Designing a minibinder for ankyrin repeat-containing protein BDA1-like

The target was ankyrin repeat-containing protein BDA1-like, from Pentapetalae.

Target sequence: MANFMLSEAARNGNLDVLENLLRENPSVLADFRLTSLAESLLHVATKSGQLSFVHKLMKIDPGIAAELNKDGFRALDIAVIMDNLEMVKEILSFDQGLCMLKGKDQRTALHYAAIKGRTEIIDELLQSCPDSIQEVTVHGETALHLAVKSYQFDAFSVLVKWLERLSKVLIVNMGDRAGTLCCTLLFQRNNMQ

Starting binder sequence: SSSSSSSISKFLKKILKYLDFKEEEASKEFYKFGKKKNKKKGLKKYKKFMKAVKRLKKILKKL

A model of the two together, with the target as the first chain:
């Protein structure tokens, strides 16, 4: 009964139901996490576009944002696929590191934004986490490859502008402290030169 | 600095090589838009893509 009520509250954005259930049982969200087989409440609220419900969940338990659903998507990935910029901003405001996490096929949120041509979301993701531009999928493809492969030419142009901007900082800052940071963000890979 | 520059060059060359193949496919998309009465929009997309490819080549020259 509580699991159904939580799922419906997330779907409808009903914060009153969530607050009442938390008041009755402070462990109700943890219990849902242990017993739900389908998706987290964050996935449900994100799919339903319930920004206030997402905010509340992230405030209570930010760790829920790292969970993958059965299809290999995080809530952030779903927000990107749905072209919901405000939801992307909301989720990232709690944890910018989410944009570096890999899901199904080693895809990050930026890979999905490139595939779907989400130009404003590409800006938001790269503003939060520039290093994600260099991340590759299981097939060795970056967001730039995927944008071209998916015929998302506006997304490709936005990605190139970001790459140019980051490379200019690298060239300008060669031989000083700021250049080290930009090199780390733009072209260095973990365990590689 | 030569080791870092070499890695970045290799990365950009791989992207540019892939994009040379996709230039041909992008041109085919342009012809599709021409047949769909939205010829001006298709041409604009193609020119934007080619401008972006030119920017990548310029970055490579500086490295």

Every structure and every effect on binding described here was computed, not measured.

1. The replacements F11Y+L56T ranked lower than the starting design, which remained the parent. They added a hydroxyl to an aromatic ring in binder helix 1 and put a small polar residue in helix 2. Neither binder could be placed reliably on the target, so no contacts explained the decline.

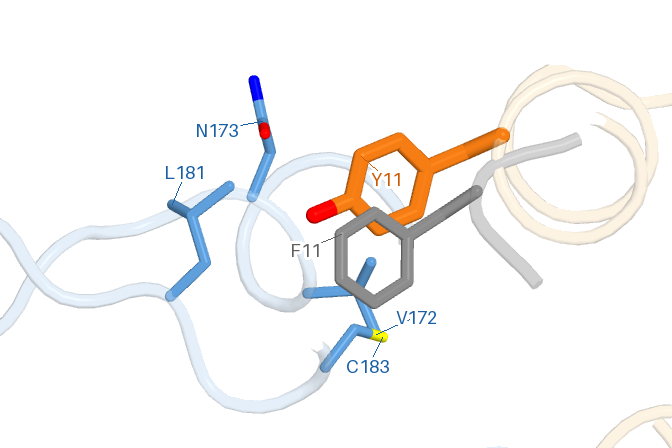
F11Y near target Val172, Asn173, Leu181 and Cys183, with the old side chain in gray overlaid on the new pose, the new one in orange and target residues in blue. Here and below, any dashes link polar atoms that lie close in one sampled model; the text counts only contacts that most of the models share.

2. With E25Q+L56I, predicted binding was weaker. The design removed a negative charge from helix 1 and introduced a beta-branched side chain, generally less suited to helices, into helix 2. Its position on the target was uncertain, as was the cause of the loss.

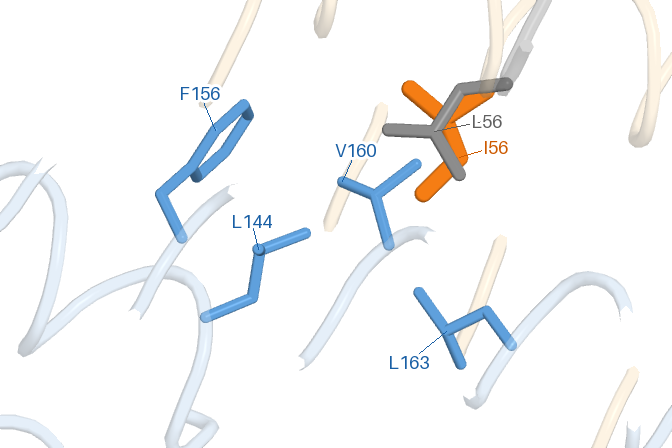
L56I with target Leu144, Phe156, Val160 and Leu163.

3. S7L+F49L+A52K was predicted to be damaging. Helix 1 gained a hydrophobic side chain, while helix 2 lost an aromatic ring and gained a positive charge. There was no dependable pose from which to judge these changes.

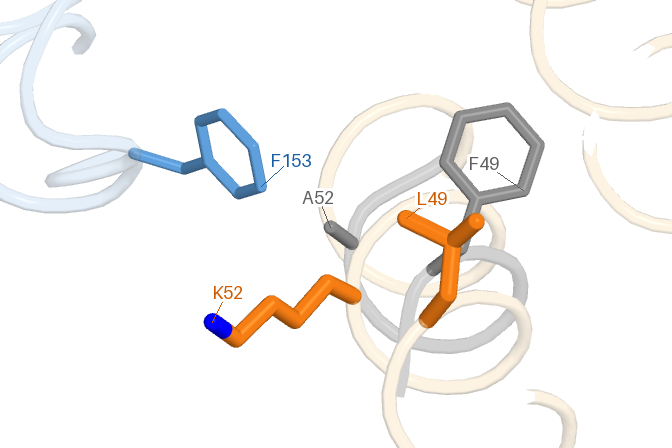
A52K and F49L with target Phe153.

4. The design carrying I8D+F49I ranked below the parent. It exchanged a hydrophobic residue for an acid in helix 1 and a ring for a branched chain in helix 2. The binding mode stayed unresolved.

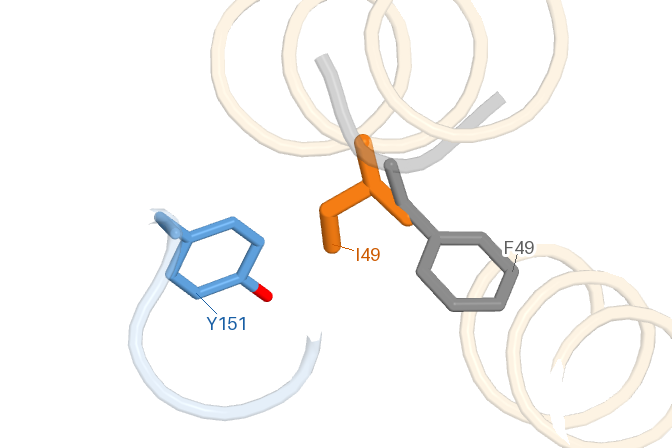
F49I with target Tyr151.

5. K22A+E25I+L63Q left the ranking about the same and was not kept. Removing two charges from helix 1 and making the binder's last residue polar still produced no well-defined complex.

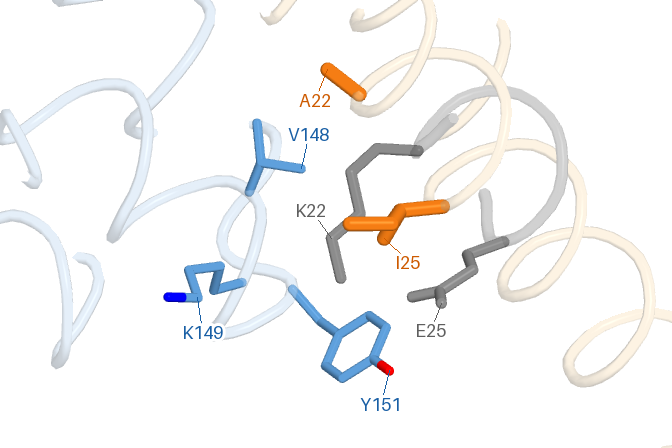
E25I and K22A with target Val148, Lys149 and Tyr151.

6. Y18A+F49G was predicted to destabilize the complex, so the starting design stayed as the parent. Each helix lost an aromatic ring. Reduced hydrophobic surface or the flexibility of glycine may have mattered, but there were no trustworthy contacts to check.

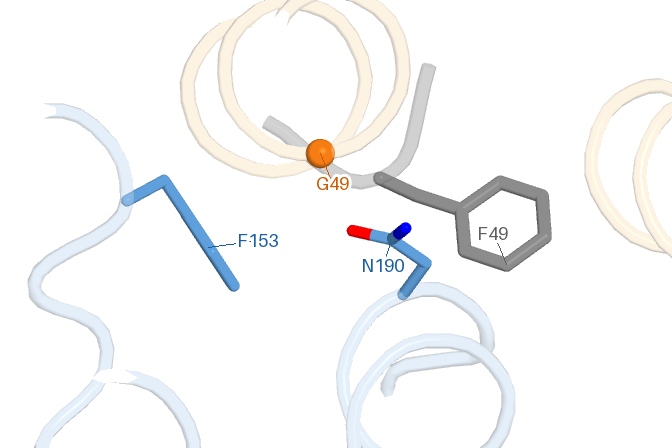
F49G with target Phe153 and Asn190.

7. K22F ranked higher and became the parent. The binder now had a credible pose, with its new Phe22 in helix 1 lying against target Leu144, His145, Val148 and Phe156. Because the replacement came alone, the gain could be assigned to it. A rigid, nonpolar ring probably suited this largely hydrophobic patch better than a flexible, charged lysine and gave the helix an anchor.

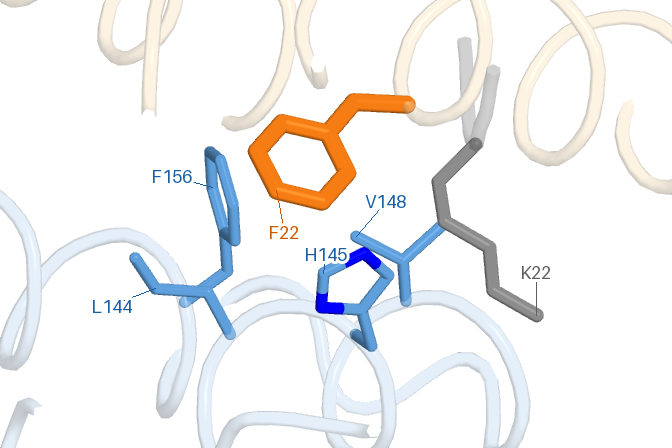
K22F with target Leu144, His145, Val148 and Phe156.

8. With Y18F+E29Y+G34A, all in helix 1, the modelled interface improved, and the design became the parent. Binder Tyr18 had contacted target His145, whereas Phe18, lacking the hydroxyl, also reached Leu144 and Val148. Binder Glu29 had rested on target Tyr151, and Tyr29 extended that contact to Val148 and Phe153. Binder position 34 made no consistent contact before or after. As the pose shifted, binder Lys14 gained a hydrogen bond to the backbone of target Gly140, while binder Phe21 left target His145 and Lys149. Broader nonpolar packing plausibly helped, although no replacement was tested alone.

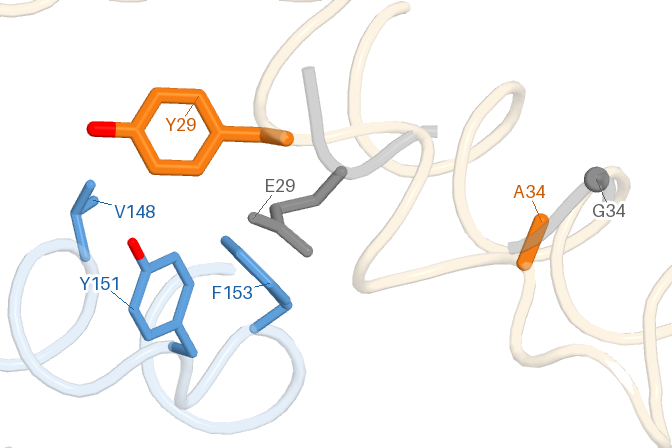
E29Y and G34A with target Val148, Tyr151 and Phe153.

9. Predicted binding was much stronger with S3L+A26V, and both replacements were carried forward. Neither original residue had engaged the target consistently. Now Leu3, in the binder's N-terminal loop, settled against target Pro130, Asp131, Gln134 and Leu166, and Val26 in helix 1 met target Phe153. The pose moved again, bringing binder Phe18 onto target Lys149 and away from Leu144. New hydrophobic contacts at widely separated sites may have secured the binder, though their shares of the gain were unknown.

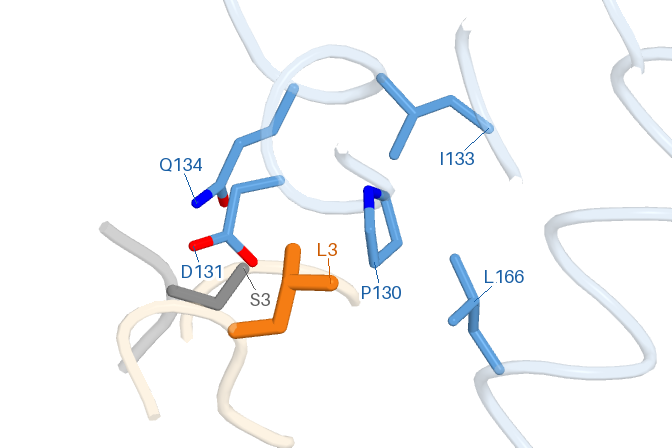
S3L with target Pro130, Asp131, Ile133, Gln134 and Leu166.

10. L3F+I15L was predicted to be tolerated, with no clear gain, and the parent was retained. In the binder loop, Phe3 kept the leucine's partners and added target Ile133 and Leu170. In helix 1, Leu15 met target Leu144 and His145 just as isoleucine had. Binder Val53, however, lost contact with target Phe156. The wider reach of the ring thus came with no net advantage in this pairing.

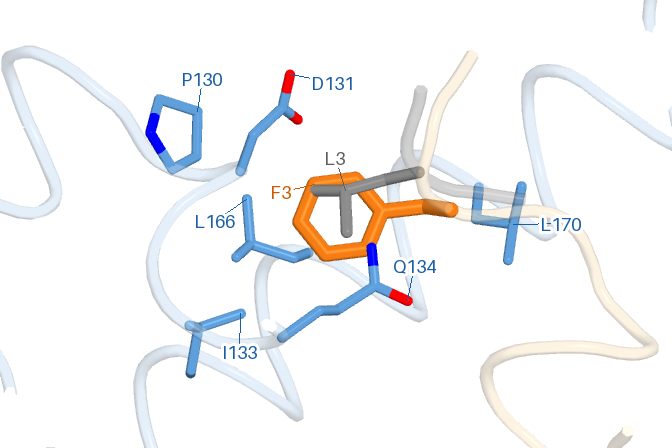
L3F with target Pro130, Asp131, Ile133, Gln134, Leu166 and Leu170.

11. L3D+L56F ranked far lower than the parent. Binder Asp3 gave up the leucine's packing, perhaps because a carboxylate was unwelcome beside target Asp131 and its nonpolar neighbours. In helix 2, Leu56 had contacted target Phe156 and Val160, while the bulkier Phe56 met Val160, Leu163 and Glu164. The binder shifted, and its Phe11, Ile15 and Phe18 lost contact with target Leu144, His145 and Lys149, respectively. Either replacement, or both, could have been responsible.

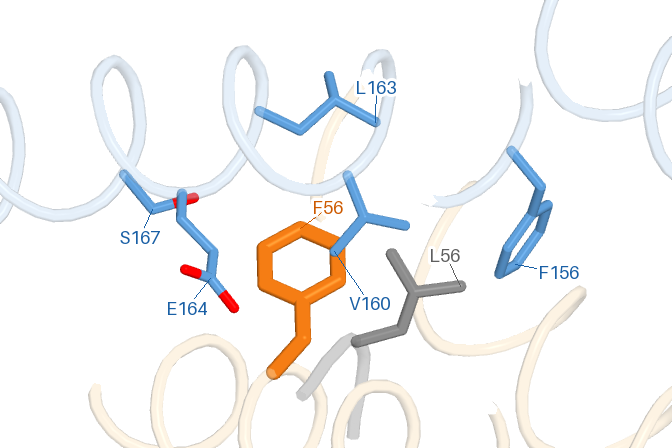
L56F with target Phe156, Val160, Leu163, Glu164 and Ser167.

12. S7I+K14D, both in helix 1, made little difference to predicted binding and was set aside. Binder Ser7 had hydrogen-bonded to target Gln134, which Ile7 only grazed. Binder Asp14 hydrogen-bonded to target His145, replacing the lysine's packing on that residue and its bond to the Gly140 backbone. Elsewhere, binder Lys45 formed a salt bridge with target Asp154. Gains and losses may have roughly cancelled.

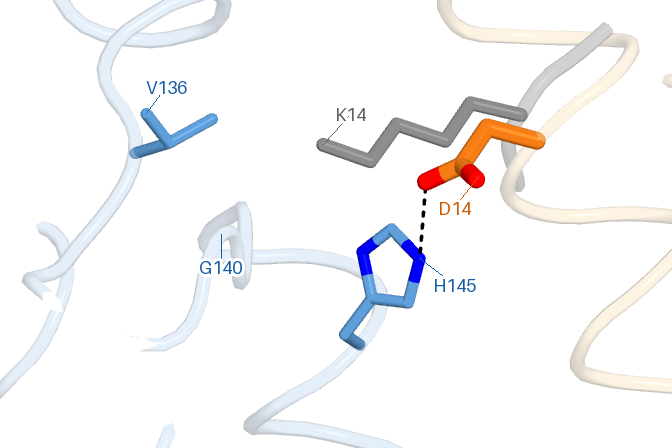
K14D with target Val136, Gly140 and His145.

13. S2P+I15V was predicted to stabilize the complex and gave the next parent. Binder Pro2 lost the serine's hydrogen bond to target Asp131 and only brushed the surface. Its neighbours gained, however: the backbones of binder Ser1 and Leu3 hydrogen-bonded to target Gln134 and Asp131, respectively, and Leu3 reached target Ile133. In helix 1, the smaller Val15 kept contact with target Leu144 and His145. Proline may have held the loop in a useful shape, but its effect could not be separated from that of valine.

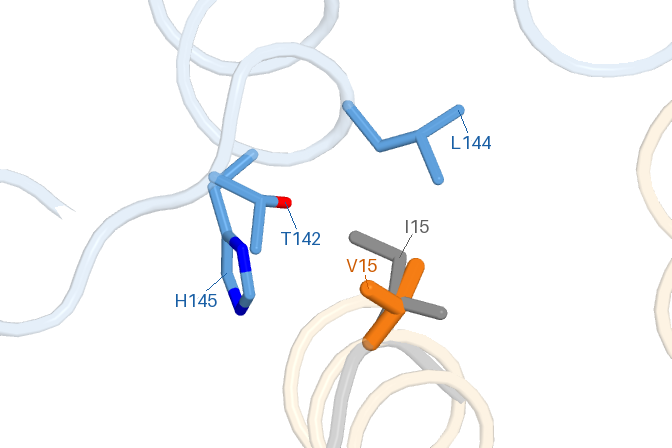
I15V with target Thr142, Leu144 and His145.

14. With F49I+R55L, both in helix 2, the modelled interface deteriorated sharply, and the design was dropped. In the parent, binder Phe49 lay against target Phe153 and Phe156. Binder Arg55 ran along target Val160 and Lys161 and formed a salt bridge with Glu164. Although leucine removed a positive charge from beside target Lys161, the binder could no longer be placed with confidence. Losing the aromatic packing, the salt bridge or both was a likely cause.

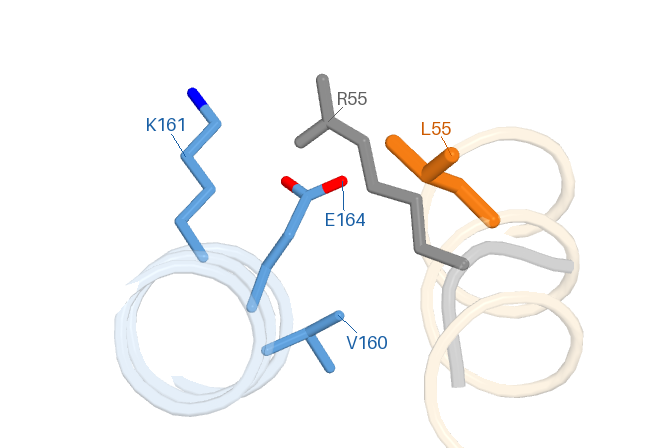
R55L with target Val160, Lys161 and Glu164.

15. A52S was predicted to be severely damaging and was not kept. Ala52 in binder helix 2 had fitted against target Phe156 and Val160, whereas serine only skimmed Val160. The pose changed, and the backbone hydrogen bonds from binder Ser1 and Leu3 disappeared. In this parent, a hydroxyl facing a nonpolar surface was apparently enough to disturb distant contacts.

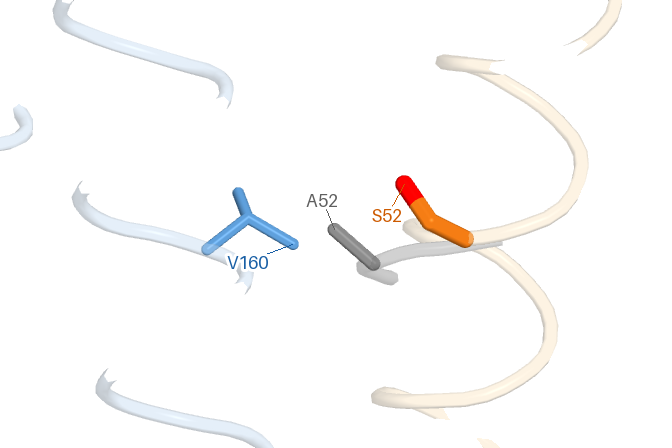
A52S with target Val160.

16. S5I+F11L+K51D was predicted to be advantageous, and the design became the parent. In helix 1, Ser5 had scarcely reached target Leu170 and Met174, while Ile5 packed against both and against Ile171. Binder Leu11 kept the phenylalanine's contacts with target Gln134 and Leu163 and added Thr142. Position 51 in helix 2 had no lasting target contact with either charge. Better coverage of the hydrophobic patch was a plausible explanation, but the gain belonged to the set as a whole.

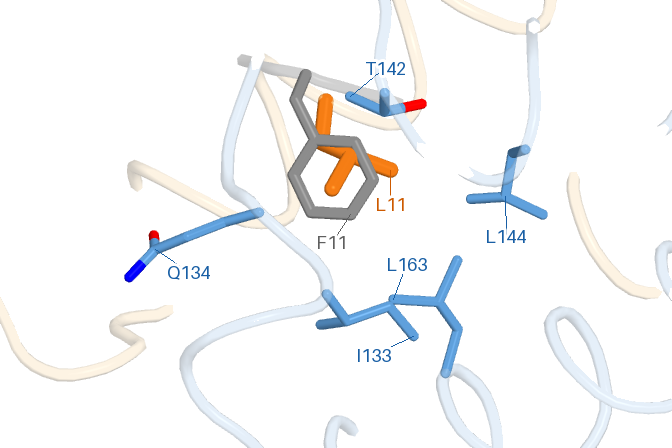
F11L with target Ile133, Gln134, Thr142, Leu144 and Leu163.

17. K37Y+A52S ranked about level with the parent and was not adopted. Position 37 in helix 1 had no regular target partner as lysine or tyrosine. This time binder Ser52 preserved the alanine's packing on target Phe156 and Val160, and binder Leu19 also reached Phe156. The cost of serine therefore seemed to depend on context: the newer parent, K37Y or both may have offset it.

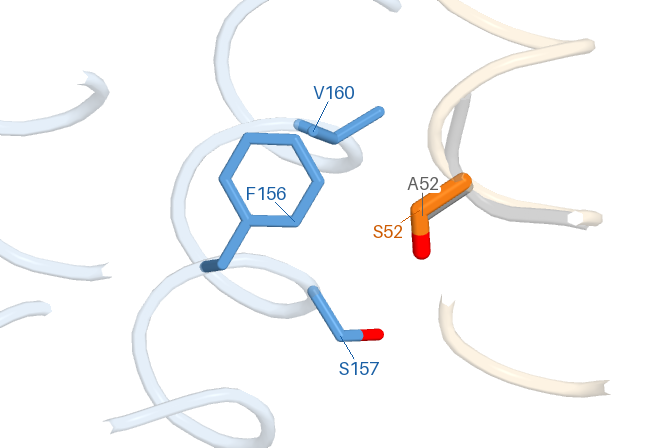
A52S with target Phe156, Ser157 and Val160.

The best design overall was design 16, which ranked far higher than the start and had a confidently predicted interface. It carried S2P+S3L+S5I+F11L+I15V+Y18F+K22F+A26V+E29Y+G34A+K51D.

Final binder sequence: SPLSISSISKLLKKVLKFLDFFEEEVSKYFYKFAKKKNKKKGLKKYKKFMDAVKRLKKILKKL

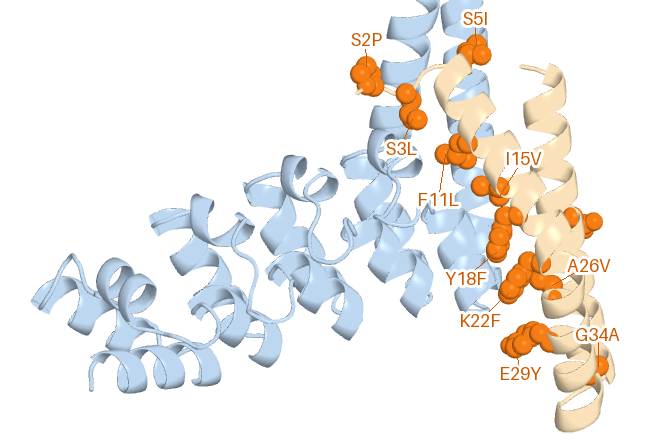
The whole final complex, with the target in pale blue, the binder in pale orange and side chains that differ from the start as orange spheres.

The predictions favored a long hydrophobic face built from both binder helices and the N-terminal loop. Along helix 1, they favored phenylalanines at 18 and 22 against target Val148 and Lys149, with Val26, Tyr29 and Phe30 of the binder around target Phe153. Only K22F showed a benefit in isolation. Near the binder's N terminus, they favored a large nonpolar residue at 3 beside target Pro130 and Leu166, isoleucines at 5 and 8 on target Leu170, and aliphatic residues at 11 and 15. Hydrogen bonds from the binder's loop backbone, Ser7 and Lys14 supplemented this packing, although those two side chains could be replaced together at little predicted cost.

In helix 2, the predictions favored retaining Phe49, Ala52 and Leu56 around target Phe156, with binder Lys48 forming a salt bridge to target Asp154 nearby. Every design that altered binder position 49 or 56 ranked lower, though each also carried another replacement. The predictions likewise argued against aspartate at binder position 3 and leucine at 55, each tested only in a pair, and for caution with serine at 52, which was severely damaging in one setting and tolerated in another.